# Mutating a minibinder against the phosphohistidine phosphatase SixA

The starting design was an 89-residue helical minibinder that sat with its first two helices against SixA, a phosphohistidine phosphatase from Idiomarina. All structures and binding outcomes described here were predicted by computation, and none was measured in an assay.

Target sequence: MRLYIMRHGHAVLPLSTQSDEERRLTPEGEQEVVTTATWLAQKAGQLDSCLVSPYIRAQQTATVAMGCVNTNSRNDVRELTPDTDPGKALTAVAAEIEAHNYQQVLLVSHMPLVSYLVHEIDRSKQPPIFPTGGIAVMEFDPQSLRGTFEQLMAAERCVV

Starting binder sequence: QSSPKLRILVAKLLALYRIISEKLYKAGLYRAKKKMASIYDDVDYSNLDDVKRAFKKLIKLFEKEYKKAKDKDQKKVLKEIIHILKSAQ

Folding the sequences together gives this model.
């Protein structure tokens, strides 16, 4: 199946540790997401689901992305927060994919977790560096928890 | 394109995340672990100065947690983490 792993768009600076979960996208962050999600719409056509971190910046990223690429469903996945162990996150994602037999999924999460998810899936690759709004394209087998890292698309490289 | 210095420093920063995260988890320092993850999520990894600042922010975080900690085992773990970060930057 096709798994698209996205880092949220650029967010406002942290003002307090109590408000980290509530930090919102900047206007620039929203535009980054429009750019890469428009590219994704051309590549994927339609997504079965968007699996997204409960953090506000990830939620806003998913909302903007789903406005650009047709998506049938959306689910919050609590294991997609920045501090989650990559193995636990991958297990939770794989379980959701298998339960619904999803074929194309967008996953919206955070650095450093997204880099480690790519490495957990494809051990032959070093964890790639995600810019904000960046999308990694994966071929993924939810039964083996393995696959192939194909490319990472950044907003600055998109021509739409 | 990133410079070799930036690539090396980013690789160190990311490799240390897993090592330090495990040490914090085993020591029960869950709030510090969460704050560390937030610092990593806020880094511009294409900017050498921002990556350098991330090391400084992490050292500052763990120095603050060291001063607050009352548990001797937690203090020992935090002191080890501070040493690792200072050596890597």

On binder helix 1, V10 lay against target I129, L14 and R18 met target Y116, and Y17 reached target P82 and P112. On helix 2, K33 hydrogen-bonded to the backbone of target D83, A37 rested on target P82 and D83, and Y40 covered target P112. Binder K34, S38 and D42 made polar contacts with target E21, D20 and R23, respectively, while D41 sat among target R7, H8, R57, H110 and M111. In the following loop, Y45 lay across target M111 and I129.

## Round 1: V10W, L14Q, K33Y and Y45S

In the mutant carrying V10W, L14Q, K33Y and Y45S, predicted target binding was greatly diminished relative to the starting design. No reliable pose emerged. Tryptophan may have crowded target I129, and serine probably left target M111 and I129 less covered, but the four effects could not be separated. The starting design remained the current lead.

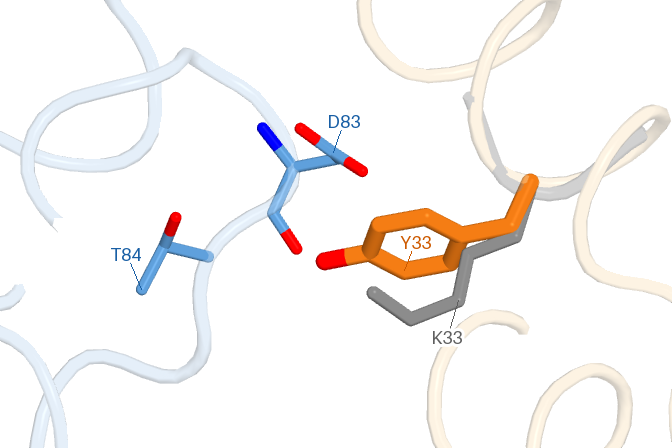
K33Y is laid onto the earlier pose beside target D83 and T84, with the old side chain gray, the new one orange and target residues blue. In every panel, a dashed line is a polar contact in that particular model; some don't hold up in repeat predictions, and the text doesn't count them.

## Round 2: R18P

With the current lead as the baseline, R18P raised predicted affinity for the target. Arginine and proline both rested against target Y116 from helix 1, so the contacts did not explain the gain. A compact, nonpolar ring can suit an aromatic neighbour, although proline usually strains a helix. R18P was carried forward.

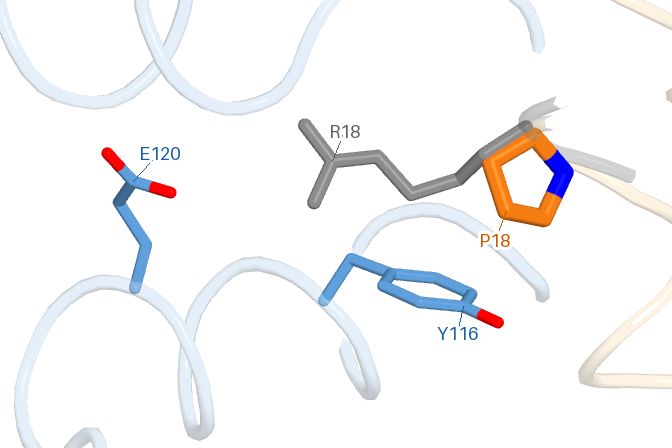
Binder R18P is shown with target Y116 and E120.

## Round 3: P18F, K33Y, A37M and D42E

The mutant combining P18F, K33Y, A37M and D42E was expected to bind far less avidly than the current lead. It could not be placed on the target with confidence. All four side chains grew, and methionine may have been too large for the space A37 occupied against target P82 and D83. The set was discarded with no single cause established.

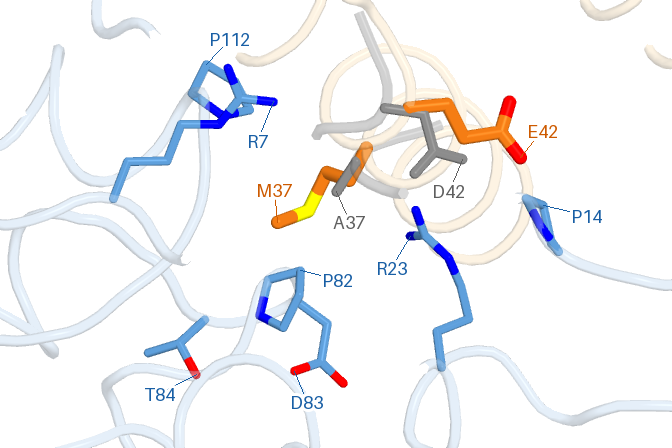
Binder A37M and D42E are shown with target residues including R23, P82 and D83.

## Round 4: D41R

When D41R was made, the binder was predicted to bind much worse. Aspartate had formed salt bridges with target R7 and R57 and hydrogen bonds with target H8, H110 and the M111 backbone. The mutant had no dependable pose, plausibly because a long, positive side chain was repelled by this basic pocket. D41 was retained.

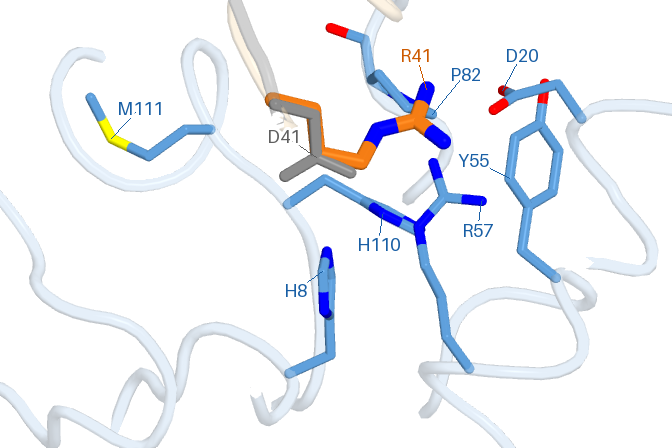
Binder D41R is laid onto the earlier pose near target H8, R57, H110 and M111.

## Round 5: L14M

The binder carrying L14M outperformed the current lead in modelled binding. On helix 1, L14 had contributed a backbone hydrogen bond to target Y116. Methionine kept that bond and also nestled against target M111, Y116 and I129. Its longer, flexible side chain apparently reached a hydrophobic surface that branched leucine had missed. L14M joined R18P in the current lead.

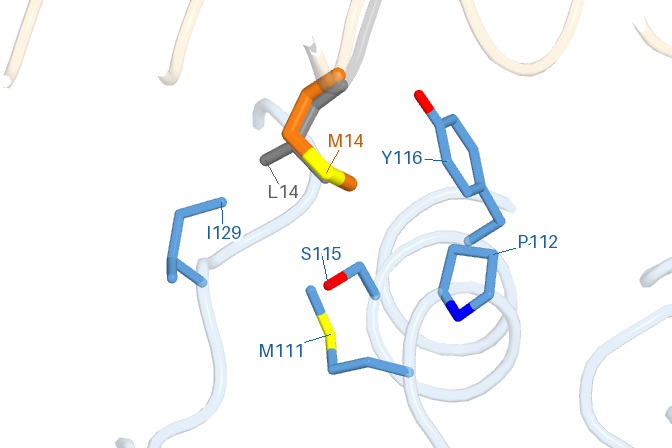
Binder L14M is shown with target M111, P112, S115, Y116 and I129.

## Round 6: D41Q

In mutant D41Q, computed target binding was sharply diminished, and no trustworthy pose was found. Glutamine can form hydrogen bonds, but it lacks the charge with which aspartate paired with target R7 and R57. Together with D41R, this suggested that the pocket needed a short, negative side chain and that polarity alone was insufficient. The mutation was dropped.

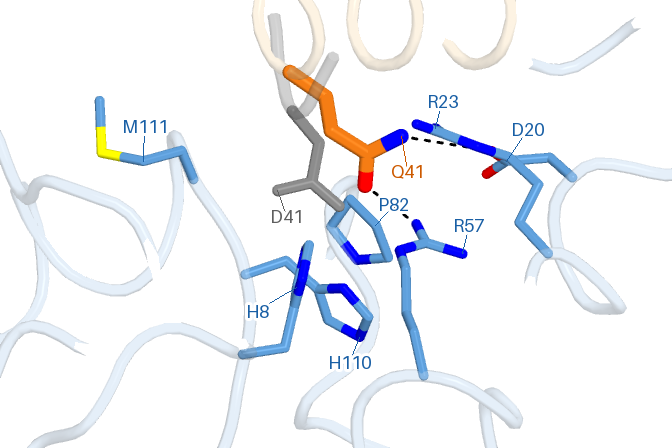
Binder D41Q is shown with target residues including H8, R57 and H110.

## Round 7: A37H

Relative to the current lead, A37H greatly lowered predicted affinity. Histidine still touched target P82 and D83, as alanine had, but binder K33 lost its hydrogen bond to the backbone of target D83. The larger ring may have disturbed the close approach of helix 2, at the cost of a contact one turn away. Alanine stayed.

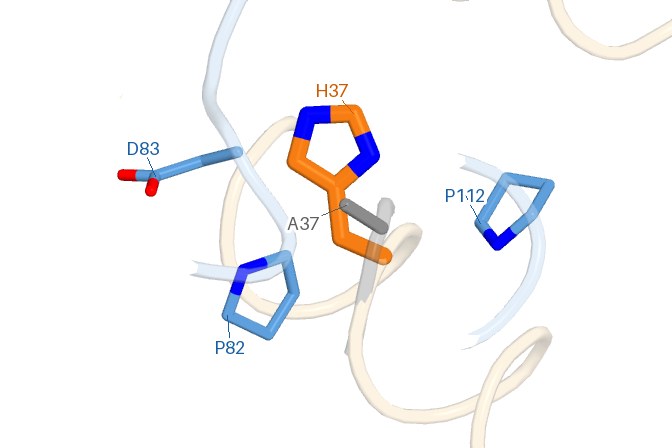
Binder A37H is shown with target P82, D83 and P112.

## Round 8: K33N

The K33N mutant was expected to bind much less avidly than the current lead. Lysine had hydrogen-bonded to the backbone of target D83, whereas asparagine, probably too short to reach, made no lasting target contact. Binder K34 also came away from D83. New packing of binder M14 on target P112 and binder S38 on target D20 evidently did not compensate, and K33 was kept.

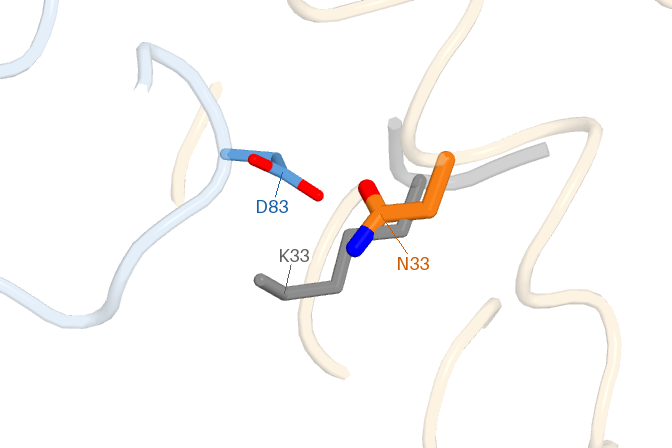
Binder K33N is shown with target D83.

## Round 9: A15Y

With A15Y in place, the binder was predicted to bind about as well as the current lead. Both alanine and tyrosine only grazed target Y116. This helix 1 position seemed to lie at the rim of the interface, where a large ring had room but little to grip. The mutation was not adopted.

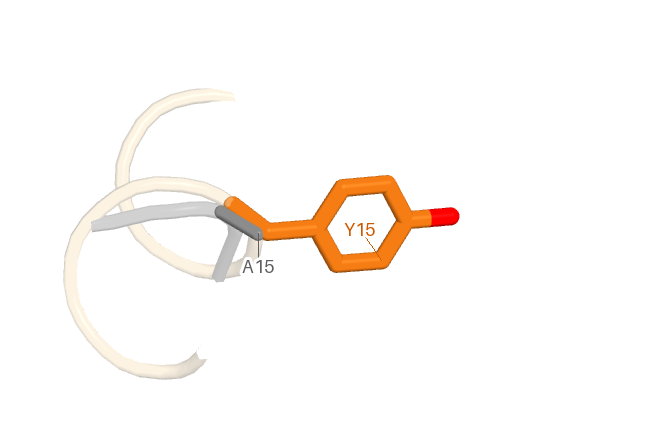
Binder A15Y is shown with no target residue close enough to be drawn.

## Round 10: Y17W, P18F, K33S and D42N

The binder carrying Y17W, P18F, K33S and D42N fell far short of the current lead in modelled binding, and it adopted a different pose. Binder residue 17 moved from target P112 to M111 and I129, and hydrogen-bonded to the target P127 backbone. Residue 18 left target Y116 for Q126 and P127. Residue 33 traded target D83 for P112 and Y116, while residue 42 lost its salt bridge with target R23 and merely brushed target L13. The new contacts apparently could not replace the original fit, and the set was discarded.

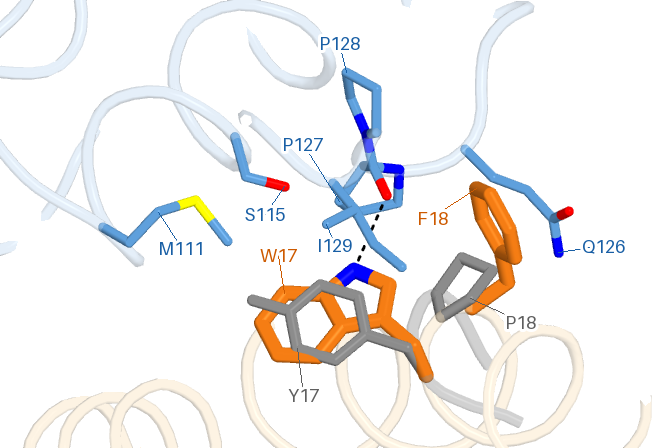
Y17W and P18F are shown near target M111, Q126, P127 and I129, with the old binder laid onto the new pose.

## Round 11: A37V, S38M, Y40F and Y45L

In the mutant with A37V, S38M, Y40F and Y45L, predicted binding was severely diminished and the pose was uncertain. Valine added bulk facing target P82 and D83, methionine replaced a hydrogen-bonding partner of target D20, and leucine removed the ring over target M111 and I129. Any of these, or the loss of the binder's Y40 hydroxyl, could have contributed. None was kept.

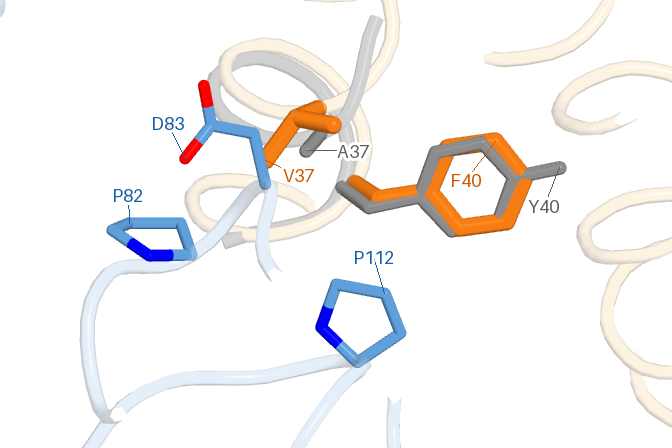
Binder A37V and Y40F are shown with target P82, D83 and P112.

## Round 12: K34L, A37V, Y40F and Y45I

Against the current lead, K34L, A37V, Y40F and Y45I together lowered computed affinity steeply, leaving no reliable pose. Binder K34 had lain against target D83, an acidic neighbour probably less suited to leucine, and isoleucine may have covered target M111 and I129 less well than Y45. A37V and Y40F recurred from round 11, but neither was tested alone. The current lead stood.

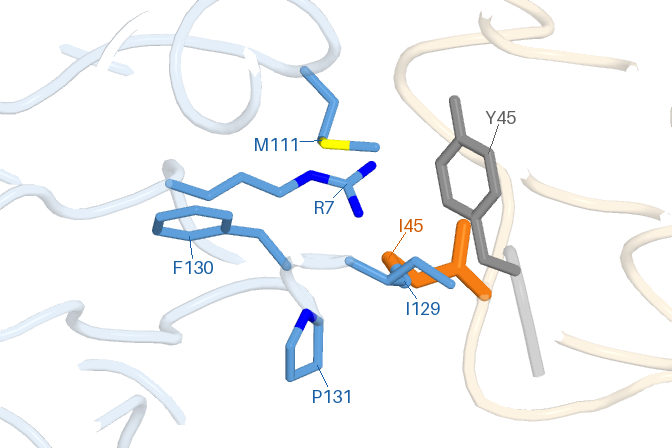
Binder Y45I is shown with target R7, M111, I129, F130 and P131.

## Round 13: Y25K, S38A, D42Q and R53L

The mutant combining Y25K, S38A, D42Q and R53L was expected to bind more avidly than the current lead. On helix 1, Y25 had made no persistent target contact, but K25 formed a salt bridge with target D85, and binder K33 gained one there too. Binder residue 38 exchanged its hydrogen bond to target D20 for packing, and residue 42 gave up its salt bridge with target R23 to lie against target P14. Residue 53, on helix 3, had no stable target partner before or after.

Charge pairing with target D85 was a plausible source of the gain, although no mutation was isolated. All four entered the current lead.

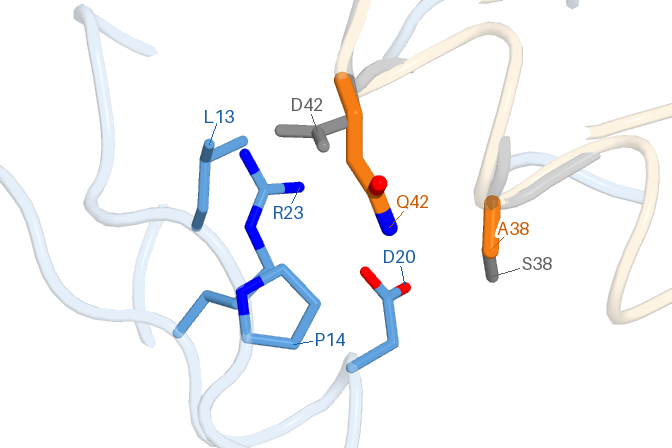
Binder D42Q and S38A are shown with target L13, P14, D20 and R23.

## Round 14: V10I, A37F, D41I and Y45V

When V10I, A37F, D41I and Y45V were made, the binder was predicted to bind far worse, with no credible pose. D41I removed the carboxylate facing target R7 and R57, and A37F enlarged the side chain facing target P82 and D83. Both echoed earlier unfavorable single mutations, although the two changes near target I129 may also have mattered. The set was rejected.

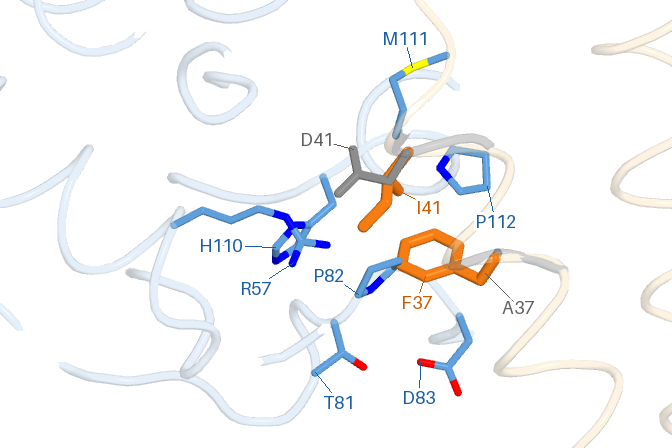
Binder D41I and A37F are laid onto the earlier pose near target R57, P82, D83 and H110.

## Round 15: K5L

The binder carrying K5L roughly matched the current lead in predicted binding. Neither side chain, near the start of helix 1, engaged the target consistently, which probably explained why losing the charge mattered little. K5 was retained.

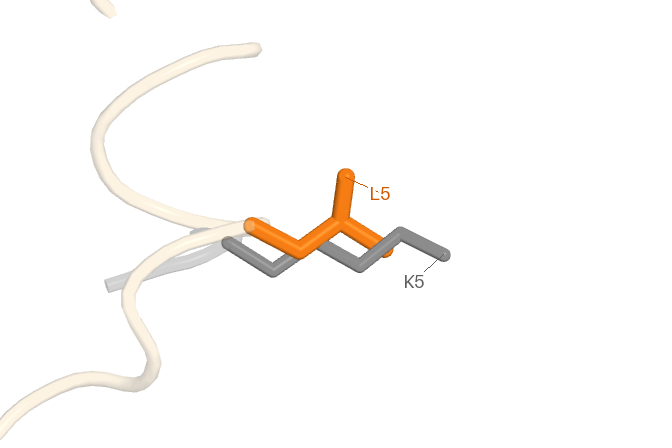
Binder K5L is shown with no target residue near enough to be drawn.

## Round 16: M14A

In mutant M14A, modelled target binding was greatly diminished. The backbone hydrogen bond to target Y116 survived, but packing against target M111, Y116 and I129 disappeared. Of the three residues compared here, only methionine made those contacts, supporting the inference that its reach mattered. M14 was kept.

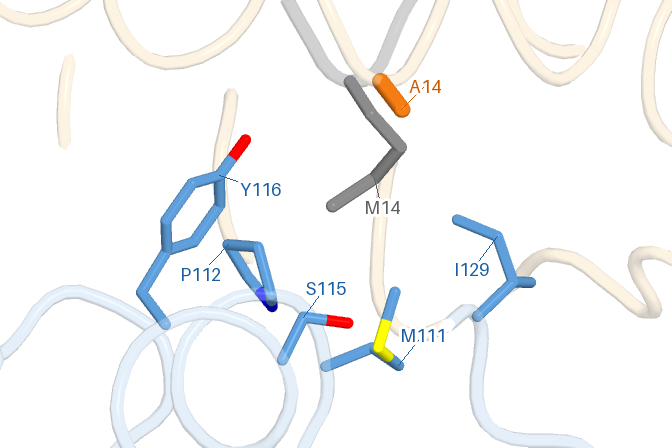
Binder M14A is shown with target M111, P112, S115, Y116 and I129.

## The resulting design and what SixA favors

The best design came from round 13 and carried L14M, R18P, Y25K, S38A, D42Q and R53L. It was predicted to bind far better than the starting design, and its interface was modelled with confidence.

Final binder sequence: QSSPKLRILVAKLMALYPIISEKLKKAGLYRAKKKMAAIYDQVDYSNLDDVKLAFKKLIKLFEKEYKKAKDKDQKKVLKEIIHILKSAQ

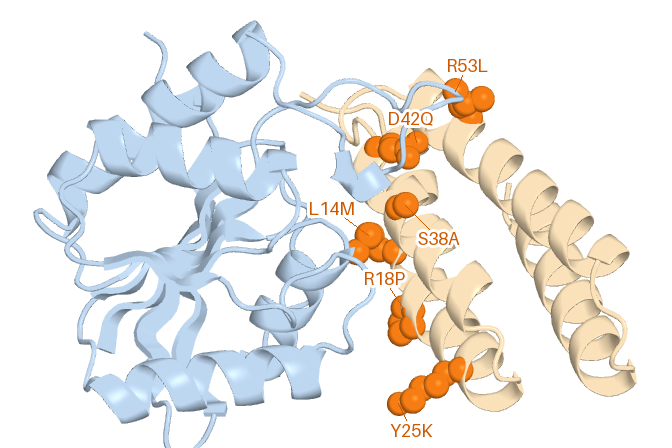
The whole final complex is shown with the target pale blue, the binder pale orange and side chains that differ from the start as orange spheres.

The predictions favored aspartate at binder position 41, facing target R7, H8, R57 and H110, and a long, flexible methionine at 14, spanning target M111, Y116 and I129. Proline was preferred to arginine at 18. Binder V10, Y17, Y40 and Y45 completed the nonpolar cover, although they were changed only in combinations. Near target P82, D83 and D85, the predictions favored a small alanine at 37, lysine at 33 and, less certainly, lysine at 25.

They argued against neutralizing or reversing the charge at binder position 41, shortening the side chains at 14 or 33, adding bulk at 37, and making several hydrophobic substitutions across the interface at once.